# Designing a minibinder against phosphoribosyl-AMP cyclohydrolase

The target was phosphoribosyl-AMP cyclohydrolase from Bacillus cereus.

Target sequence: MKPNFSKGLIPAIVIEEGTKDVLMLAYMNEEAYKKTLETKRTWFYSRSRQSLWNKGETSGNVQYVQSLYLDCDQDSIVVNVKQVGPACHTGEKTCFYYQII

Starting binder: SHHHELSPEERRRYREILREARRKFRRLEEFIRKHLSREKLREARRQFRQFIRDAQNLKRNGGSAEHLREMMEAFFEMMERNYKAR

Backbone model:
Amino acid sequence: MKPNFSKGLIPAIVIEEGTKDVLMLAYMNEEAYKKTLETKRTWFYSRSRQSLWNKGETSGNVQYVQSLYLDCDQDSIVVNVKQVGPACHTGEKTCFYYQII
Amino acid sequence: SHHHELSPEERRRYREILREARRKFRRLEEFIRKHLSREKLREARRQFRQFIRDAQNLKRNGGSAEHLREMMEAFFEMMERNYKAR
């Protein structure tokens, strides 16, 4: 069982091991997915840069993959991680810190 | 400038943490060799090499030794779950 990339990138929902807090949302192509499996570090595809990136490579705020789950249509993935430091580049634990309601 | 250099003391702490990490990894290697497979051993070694690269990048970017310790602890928590889980 593996992700279906036939329609392009898939969203990757990154959650924190234990709390299940949603840390961030990013996108994977097939290469990013394979690198994530091989290294147990999260790899994503940046649409704006049109390149792969390894989360935390510069900042040291790395994500160690604990488990992966596909959705029923195999076109999105949940990545359960052990997060070192804050997940968001702003220094926040998660990227979802602006409350609307 | 956005460049950061570590003090001699922080560089020494980095070396001490990496030495600890190598000791921990050798113990894990022995467990994997004894109880698992050659394929699992190769996998674990790739992951440890990635950890070493991450540590080197952290050092180049001026990350603290405490940050490295957190990274090492998280890395080995993941490794223990992957290779020694029941």
């Amino acid at each position: 069982m593996k992700p279906n990339f036939s329609k392009g990138l898939i969203p990757a929902i990154v959650i924190e091991e234990g709390t299940k807090d949603v840390l961030m949302l990013a996108y994977m192509n097939e290469e990013a997915y394979k690198k994530t499996l091989e290294t147990k570090r999260t790899w994503f595809y940046s649409r704006s840069r049109q390149s792969l990136w390894n989360k935390g490579e510069t900042s040291g705020n790395v994500q160690y993959v604990q488990s992966l789950y596909l959705d029923c249509d195999q076109d999105s993935i949940v990545v359960n991680v052990k997060q070192v430091g804050p997940a968001c580049h702003t220094g926040e634990k998660t990227c979802f810190y602006y409350q609307i309601i | 400038s956005h460049h950061h250099e570590l003090s001699p003391e922080e560089r020494r702490r980095y070396r001490e943490i990496l030495r600890e990490a190598r000791r921990k990894f050798r113990r894990l290697e022995e467990f994997i060799r004894k109880h698992l497979s050659r394929e699992k051993l190769r996998e674990a070694r790739r992951q440890f090499r990635q950890f070493i690269r991450d540590a080197q990048n952290l050092k180049r970017n001026g990350g603290s030794a405490e940050h490295l310790r957190e990274m090492m602890e998280a890395f080995f928590e993941m490794m223990e779950r992957n290779y020694k889980a029941r």

Every structure and outcome here came from computational prediction, and none was measured in a laboratory.

## 1. Glu30→Arg/Gln50→Met/Glu77→Ile

In the starting binder, Glu30 on helix 1 had no lasting target contact. Gln50 on helix 2 grazed target Thr39, Arg41 and Asn54, and Glu77 on helix 3 formed a salt bridge with target Lys82. Given these mutations, the variant was expected to surpass the starting design in binding.

Met50 packed against target Thr39, Arg41 and Trp43, while Ile77 gave up the bridge. A flexible, nonpolar methionine plausibly suited the tryptophan ring and arginine stem, although its effect was not isolated. This variant became the template, the best design so far and the basis for further mutations.

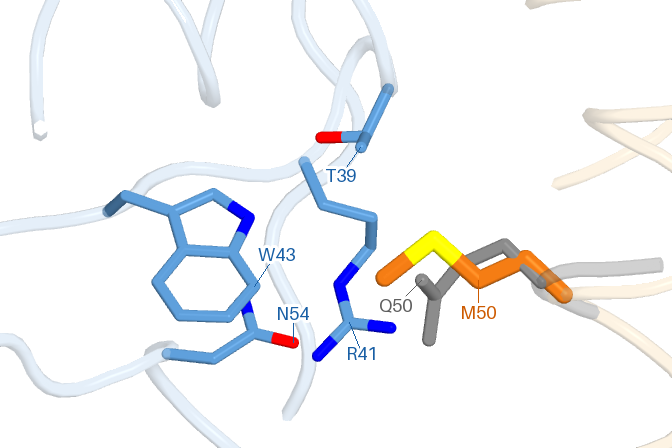
Gln50→Met, with the old side chain in gray, the new one in orange, and target Thr39, Arg41, Trp43 and Asn54 in blue. Here and below, any dashes link polar atoms that lie close in one sampled model; the text goes by what most predictions agree on, which may be fewer bonds.

## 2. Arg81→Lys

Binder Arg81, on helix 3, paired with target Glu17 and lay against target Gln66. The model said that lysine left the interface about as strong as before. Lys81 reproduced these interactions, suggesting that either long, positive side chain could serve. The template was kept.

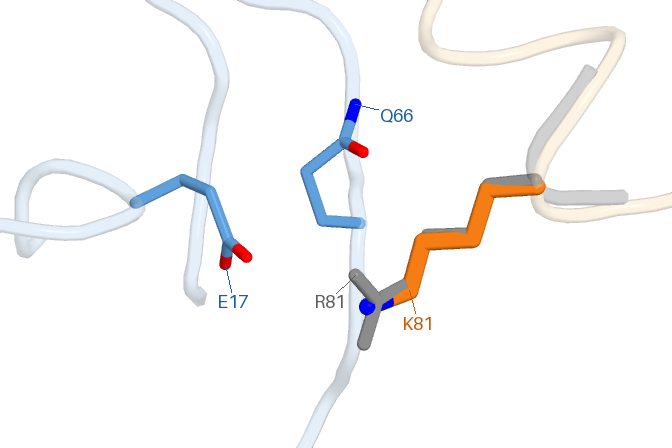
Arg81→Lys beside target Glu17 and Gln66.

## 3. Met71→Tyr/Ala74→Trp/Asn82→Ile

Along binder helix 3, Met71 rested on target Gly60, Val62 and Tyr64, Ala74 met target Tyr64 and Lys82, and Asn82 brushed target Lys40. The mutations made predicted binding far weaker and were discarded.

The binder could no longer be placed reliably on the target. Large aromatic rings at 71 and 74 may have crowded a closely fitting surface.

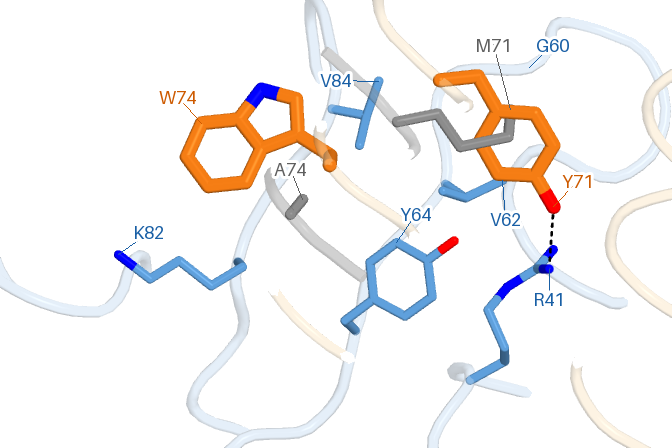
Met71→Tyr/Ala74→Trp with target Arg41, Gly60, Val62, Tyr64, Lys82 and Val84.

## 4. Met50→Gln/Met78→Phe/Arg81→Ser

Binder Met50 covered the patch around target Trp43, Met78 lay on target Lys40 and Tyr64, and Arg81 reached target Glu17 and Gln66. With these mutations, the variant was expected to fall short of the template, which stayed.

Gln50 only skimmed target Arg41. Phe78 added target Val65 and Gln66, and Ser81 hydrogen-bonded to that glutamine, but binder Met71 left target Val62 and Tyr64. Lost methionine packing probably outweighed the gains.

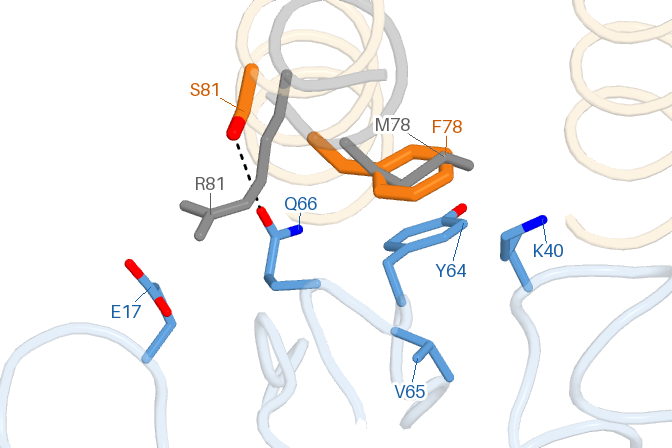
Met78→Phe/Arg81→Ser with target Glu17, Lys40, Tyr64, Val65 and Gln66.

## 5. Gln47→Phe/Ile77→Asp/Met78→Phe

Binder Gln47, on helix 2, lightly touched target Glu38, Thr39 and Lys40. Ile77 grazed target Gln66 and Lys82, and Met78 sat against target Lys40 and Tyr64. The model judged the interface about equally strong after the mutations, and the template stood.

Phe47 settled onto target Thr39 and Lys40, Phe78 kept the methionine's partners, and Asp77 hardly reached target Lys82. The added packing may have been offset as binder Met71 lost target Tyr64 and binder Arg81 lost target Gln66.

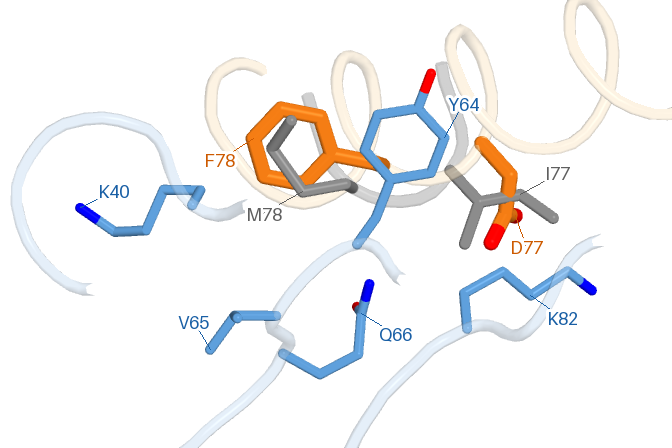
Ile77→Asp/Met78→Phe with target Lys40, Tyr64, Val65, Gln66 and Lys82.

## 6. Asp54→Glu/Met71→Ala/Phe75→Ser

Binder Asp54, on helix 2, formed a salt bridge with target Arg41, while binder Met71 and Phe75 both leaned on target Tyr64. These mutations made computed binding much weaker and were dropped.

No dependable bound arrangement emerged. Shrinking two hydrophobic side chains likely stripped the packing around the tyrosine, though the longer acid at 54 could also have contributed.

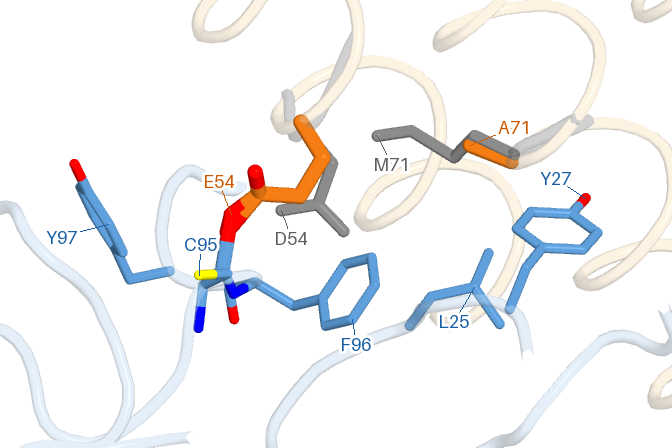
Asp54→Glu/Met71→Ala, with the template overlaid on the variant's position, near target Leu25, Tyr27, Cys95, Phe96 and Tyr97.

## 7. Asn82→Thr

Binder Asn82, late in helix 3, made only glancing contact with target Lys40. Given threonine there, the variant was expected to bind better than the template, and replaced it.

Thr82 touched the lysine just as lightly, so contacts did not explain the gain.

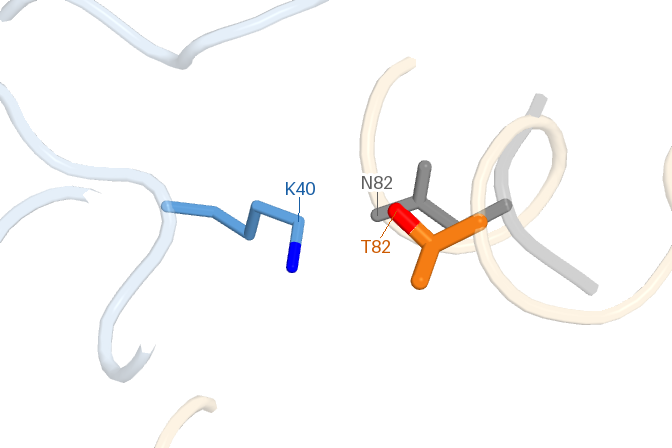
Asn82→Thr beside target Lys40.

## 8. Glu70→Arg/Glu73→Lys/Ile77→Glu

On binder helix 3, Glu70 lay against target Val84, Glu73 had no regular partner, and Ile77 skimmed target Gln66 and Lys82. According to the model, the mutations left interface strength about the same, and they were not adopted.

Glu77 recovered its bridge to target Lys82, Arg70 only grazed target Val84, and Lys73 remained free. Losses elsewhere, including the hydrogen bond from binder His67 to target Asn61, may have cancelled any benefit.

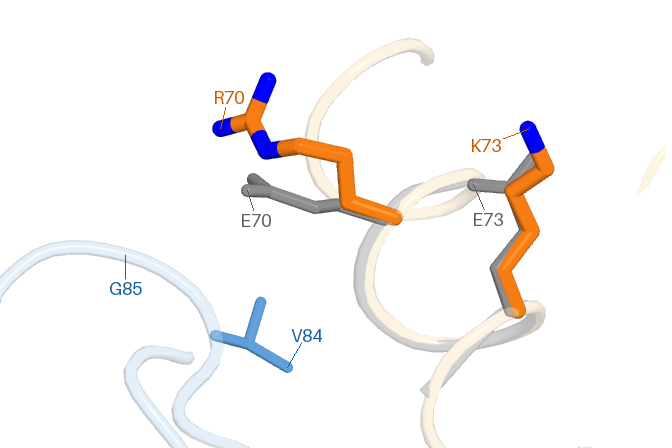
Glu70→Arg/Glu73→Lys with target Val84 and Gly85.

## 9. Glu43→Leu/Glu70→Arg/Arg81→Ser

Binder Glu43, on helix 2, brushed target Glu38 and Lys40. Glu70 rested on target Val84, and Arg81 engaged target Glu17 and Gln66. The mutations made predicted binding slightly stronger, and all three entered the template.

Leu43, Arg70 and Ser81 merely grazed target Glu38, Val84 and Gln66, respectively, and binder His67 lost its bond to target Asn61. These contacts offered no clear reason for the small gain, but the bridge to target Glu17 appeared dispensable.

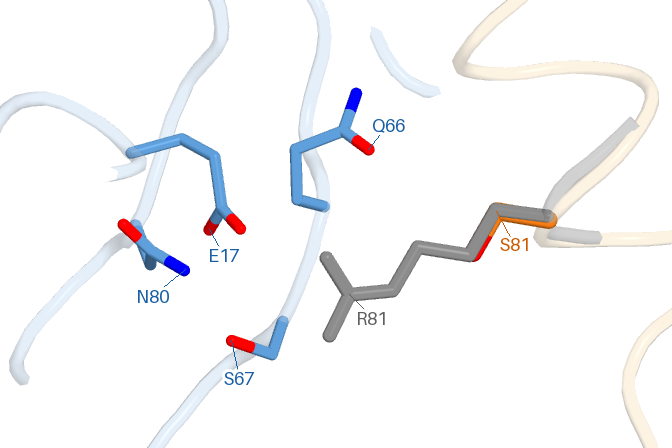
Arg81→Ser with target Glu17, Gln66, Ser67 and Asn80.

## 10. Arg42→Lys/Asp54→Gln/Glu73→Asn

Of these binder residues, only Asp54 had a consistent partner, target Arg41. The model said the mutations greatly weakened the interface, so the template remained.

Gln54 hydrogen-bonded to target Arg41 and the backbone of target Gly56 and Glu57, but could not form a salt bridge. Binder Arg46 also lost its bridge to target Glu38. Since Lys42 and Asn73 stayed out of the interface, removing the charge at 54 was the likeliest cause.

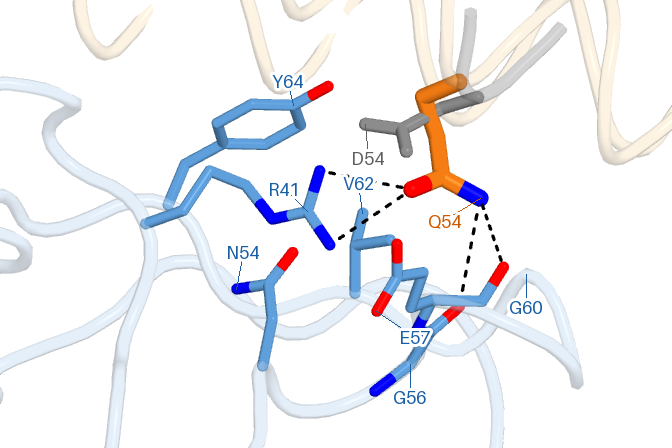
Asp54→Gln with target Arg41, Gly56, Glu57 and Val62.

## 11. His67→Tyr/Ile77→Lys/Thr82→Tyr

Binder His67, early in helix 3, lay on target Gly60 and hydrogen-bonded to its backbone. Ile77 lightly touched target Gln66 and Lys82, and Thr82 target Lys40. Given these mutations, the variant was expected to fall far short of the template, and was set aside.

Tyr67 kept target Gly60 and added target Asn61, Val84 and Gly85. Tyr82 engaged target Lys40, Val65 and Gln66, while Lys77 found no partner. The richer contacts did not account for the decline, although tyrosine bulk or repulsion from target Lys82 might have.

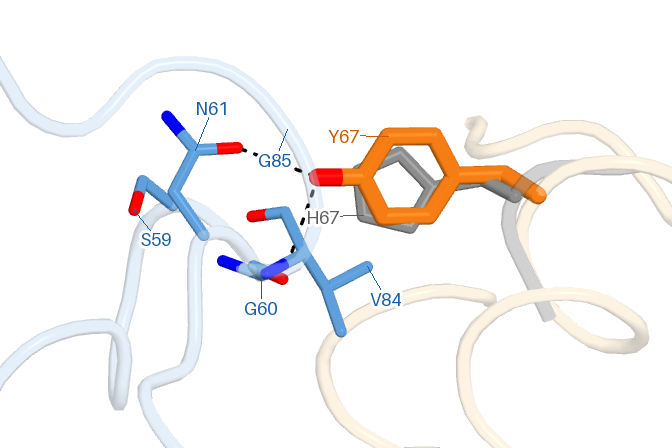
His67→Tyr with target Ser59, Gly60, Asn61, Val84 and Gly85.

## 12. Arg46→Tyr/Met78→Val/Thr82→Asp

Binder Arg46, on helix 2, bridged to target Glu38, Met78 covered target Lys40 and Tyr64, and Thr82 brushed the same lysine. In the model, the mutations weakened the interface, and none was kept.

Tyr46 lay on target Glu38 and Thr39, Val78 met target Tyr64, Val65 and Lys82, and Asp82 paired with target Lys40. However, binder Met50 lost target Thr39 and Arg41. The short, branched valine, which also favors helices less than methionine does, may have altered how the binder sat.

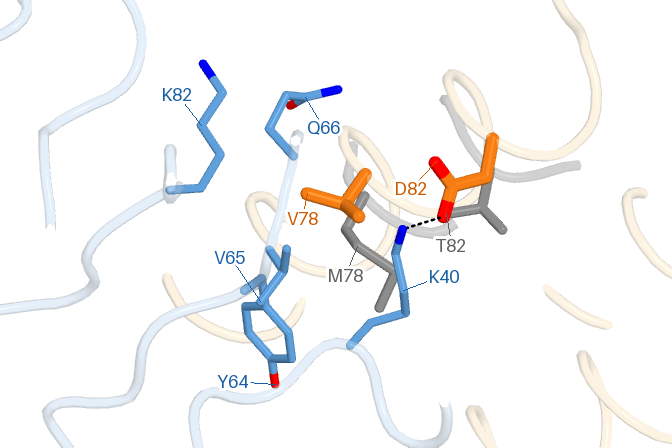
Met78→Val/Thr82→Asp with target Lys40, Tyr64, Val65, Gln66 and Lys82.

## 13. Gln47→Ala/Phe51→Trp/Ala74→Met

In this template, Gln47 hydrogen-bonded to the backbone of target Glu38 and packed against target Thr39. Phe51, on helix 2, grazed target Tyr64, on which binder Ala74 rested. The mutations made modelled binding far weaker and were rejected.

Ala47 lost touch with the target, and Trp51 remained marginal. Met74 extended to target Gln83 and Val84, while binder Met71 left target Val62 and Tyr64. Either truncation at 47 or crowding near the tyrosine could have been responsible.

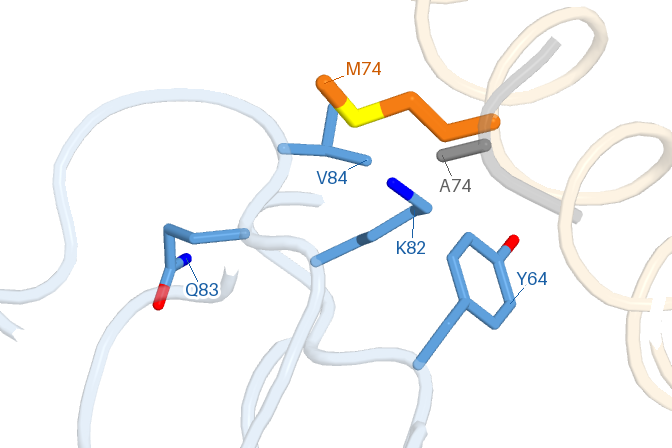
Ala74→Met with target Tyr64, Lys82, Gln83 and Val84.

## 14. Asn61→Ser

Binder Asn61, late in helix 2, hydrogen-bonded to the backbone of target Thr58. With serine there, the variant was expected to roughly equal the template, which was retained.

The shorter Ser61 scarcely reached the threonine, and binder Asn57 lost its bond to the backbone of target Glu57. These loop bonds seemingly added little, perhaps because water could replace them.

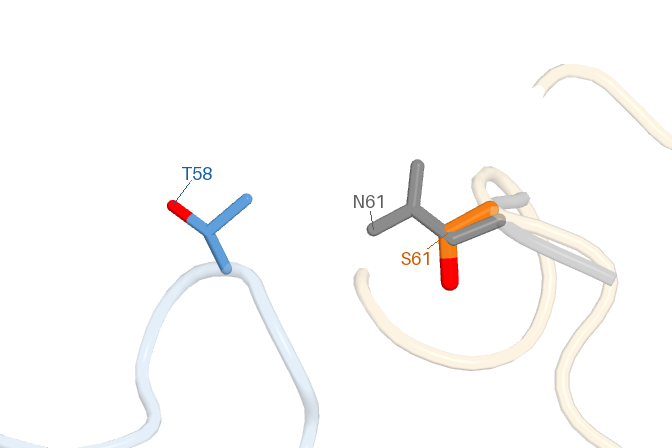
Asn61→Ser beside target Thr58.

## 15. Glu73→Lys/Ser81→Arg/Thr82→Gln

Binder Glu73 had no stable contact, while Ser81 and Thr82 skimmed target Gln66 and Lys40, respectively. The model indicated that the mutations weakened the interface, so the template stayed.

Arg81 regained target Glu17 and Gln66, and Gln82 lay against target Lys40, but binder Met71 came off target Gly60 and Val62. Gains at the helix end may have cost more valuable central packing, and the favorable Thr82 was also gone.

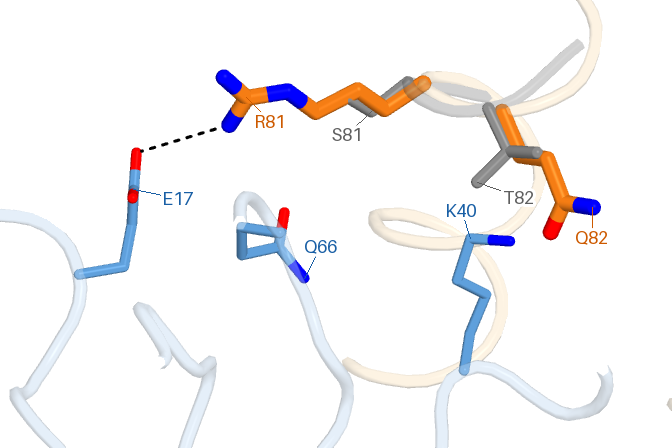
Ser81→Arg/Thr82→Gln with target Glu17, Lys40 and Gln66.

## 16. Asp54→Tyr/Met71→Trp/Ser81→Leu

Binder Asp54 paired with target Arg41, Met71 spanned target Gly60, Val62 and Tyr64, and Ser81 brushed target Gln66. These mutations made predicted binding much weaker and were not carried forward.

The binder's placement became too uncertain to assign contacts. Losing the acid at 54 and forcing a rigid ring into the methionine's space were both plausible causes.

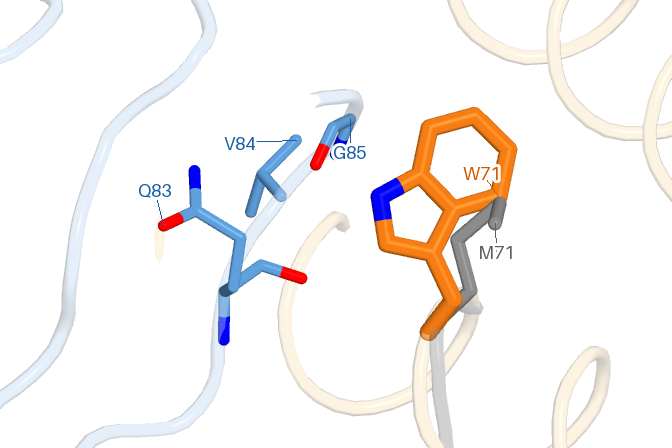
Met71→Trp, with the template overlaid on the variant's position, near target Gln83, Val84 and Gly85.

## 17. Met50→Gln/Ser81→His/Thr82→Gln

Binder Met50 lay across target Thr39, Arg41 and Trp43, whereas Ser81 and Thr82 grazed target Gln66 and Lys40. Given these mutations, the variant was expected to bind far less well than the template, and was dropped.

His81 and Gln82 engaged those partners more closely, but Gln50 kept only a faint touch on target Arg41. Binder Arg46 and Gln47 also lost their hold on target Glu38. As in variant 4, a polar amide seemed a poor substitute for Met50.

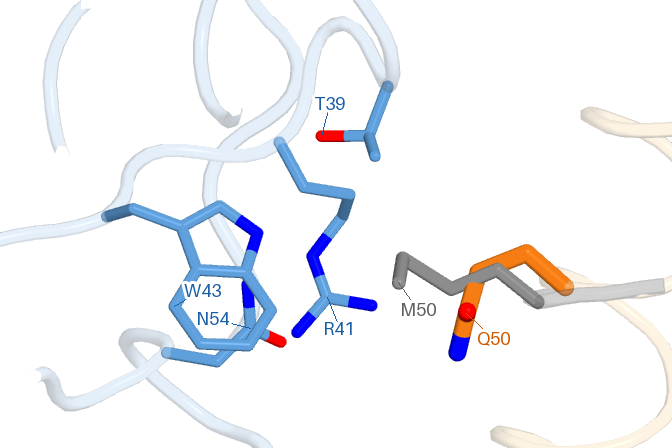
Met50→Gln with target Thr39, Arg41, Trp43 and Asn54.

## 18. Gln47→Glu

Binder Gln47 bonded to the backbone of target Glu38 and rested on target Thr39. The model said glutamate sharply weakened the interface, and the template was unchanged.

Glu47 instead formed a salt bridge with target Lys40, while binder Arg46 lost target Glu38 and binder Asn57 lost target Glu57. Glutamate cannot donate the amide's hydrogen bond. Yet phenylalanine had been tolerated in variant 5, on an earlier template, so the added charge may have mattered more, perhaps by drawing helix 2 out of position.

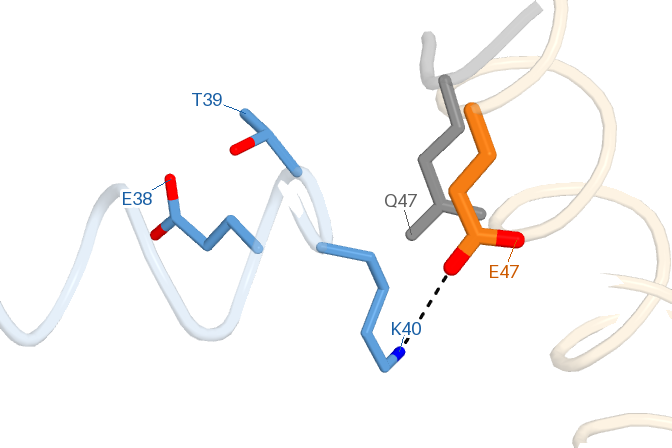
Gln47→Glu with target Glu38, Thr39 and Lys40.

## 19. Arg46→Tyr

Binder Arg46 formed a salt bridge with target Glu38. The mutation made essentially no difference to predicted binding and was not adopted.

Tyr46 packed against target Glu38 and Thr39, while binder Met50 lost target Arg41. Ring packing apparently compensated for the bridge, which suggested that the decline in variant 12 arose mainly at 78 or 82.

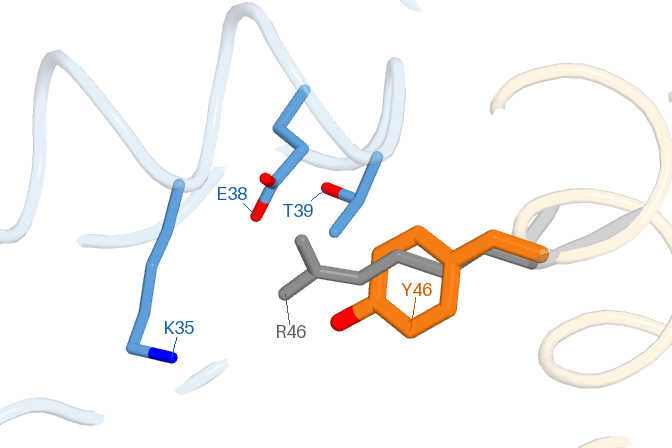
Arg46→Tyr with target Lys35, Glu38 and Thr39.

## The final design and what the target favored

The best design was variant 9, predicted to bind far better than the start, with a confidently modelled interface. It carried Glu30→Arg/Glu43→Leu/Gln50→Met/Glu70→Arg/Glu77→Ile/Arg81→Ser/Asn82→Thr.

Final binder: SHHHELSPEERRRYREILREARRKFRRLERFIRKHLSREKLRLARRQFRMFIRDAQNLKRNGGSAEHLRRMMEAFFIMMESTYKAR

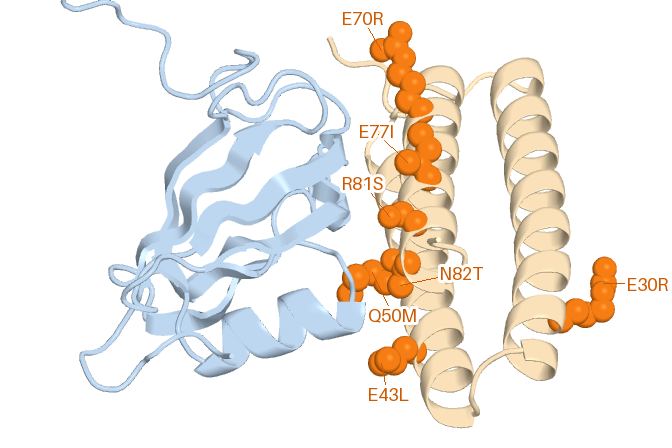
The final complex, with the target in pale blue, the binder in pale orange, and side chains that differ from the start as orange spheres.

On binder helix 2, the predictions favored neutral Gln47 beside target Glu38 and Thr39, nonpolar Met50 against target Thr39, Arg41 and Trp43, and the short acid Asp54 opposite target Arg41. On helix 3, they favored His67 at the backbone of target Gly60, and a hydrophobic face of Met71, small Ala74, Phe75 and Met78 around target Tyr64. Threonine was preferred at 82, for no evident structural reason. Binder positions 46, 61, 70, 77 and 81 accepted alternatives, and 78 tolerated phenylalanine in one combination.

The predictions argued against an acid at 47 and, less certainly because those mutations came in groups, against glutamine at 50, an uncharged residue at 54, resizing Met71, or adding bulk at 67 or 74. Extra salt bridges and hydrogen bonds were no assurance of stronger predicted binding, especially when the packing of Met50 or Met71 was lost along the way.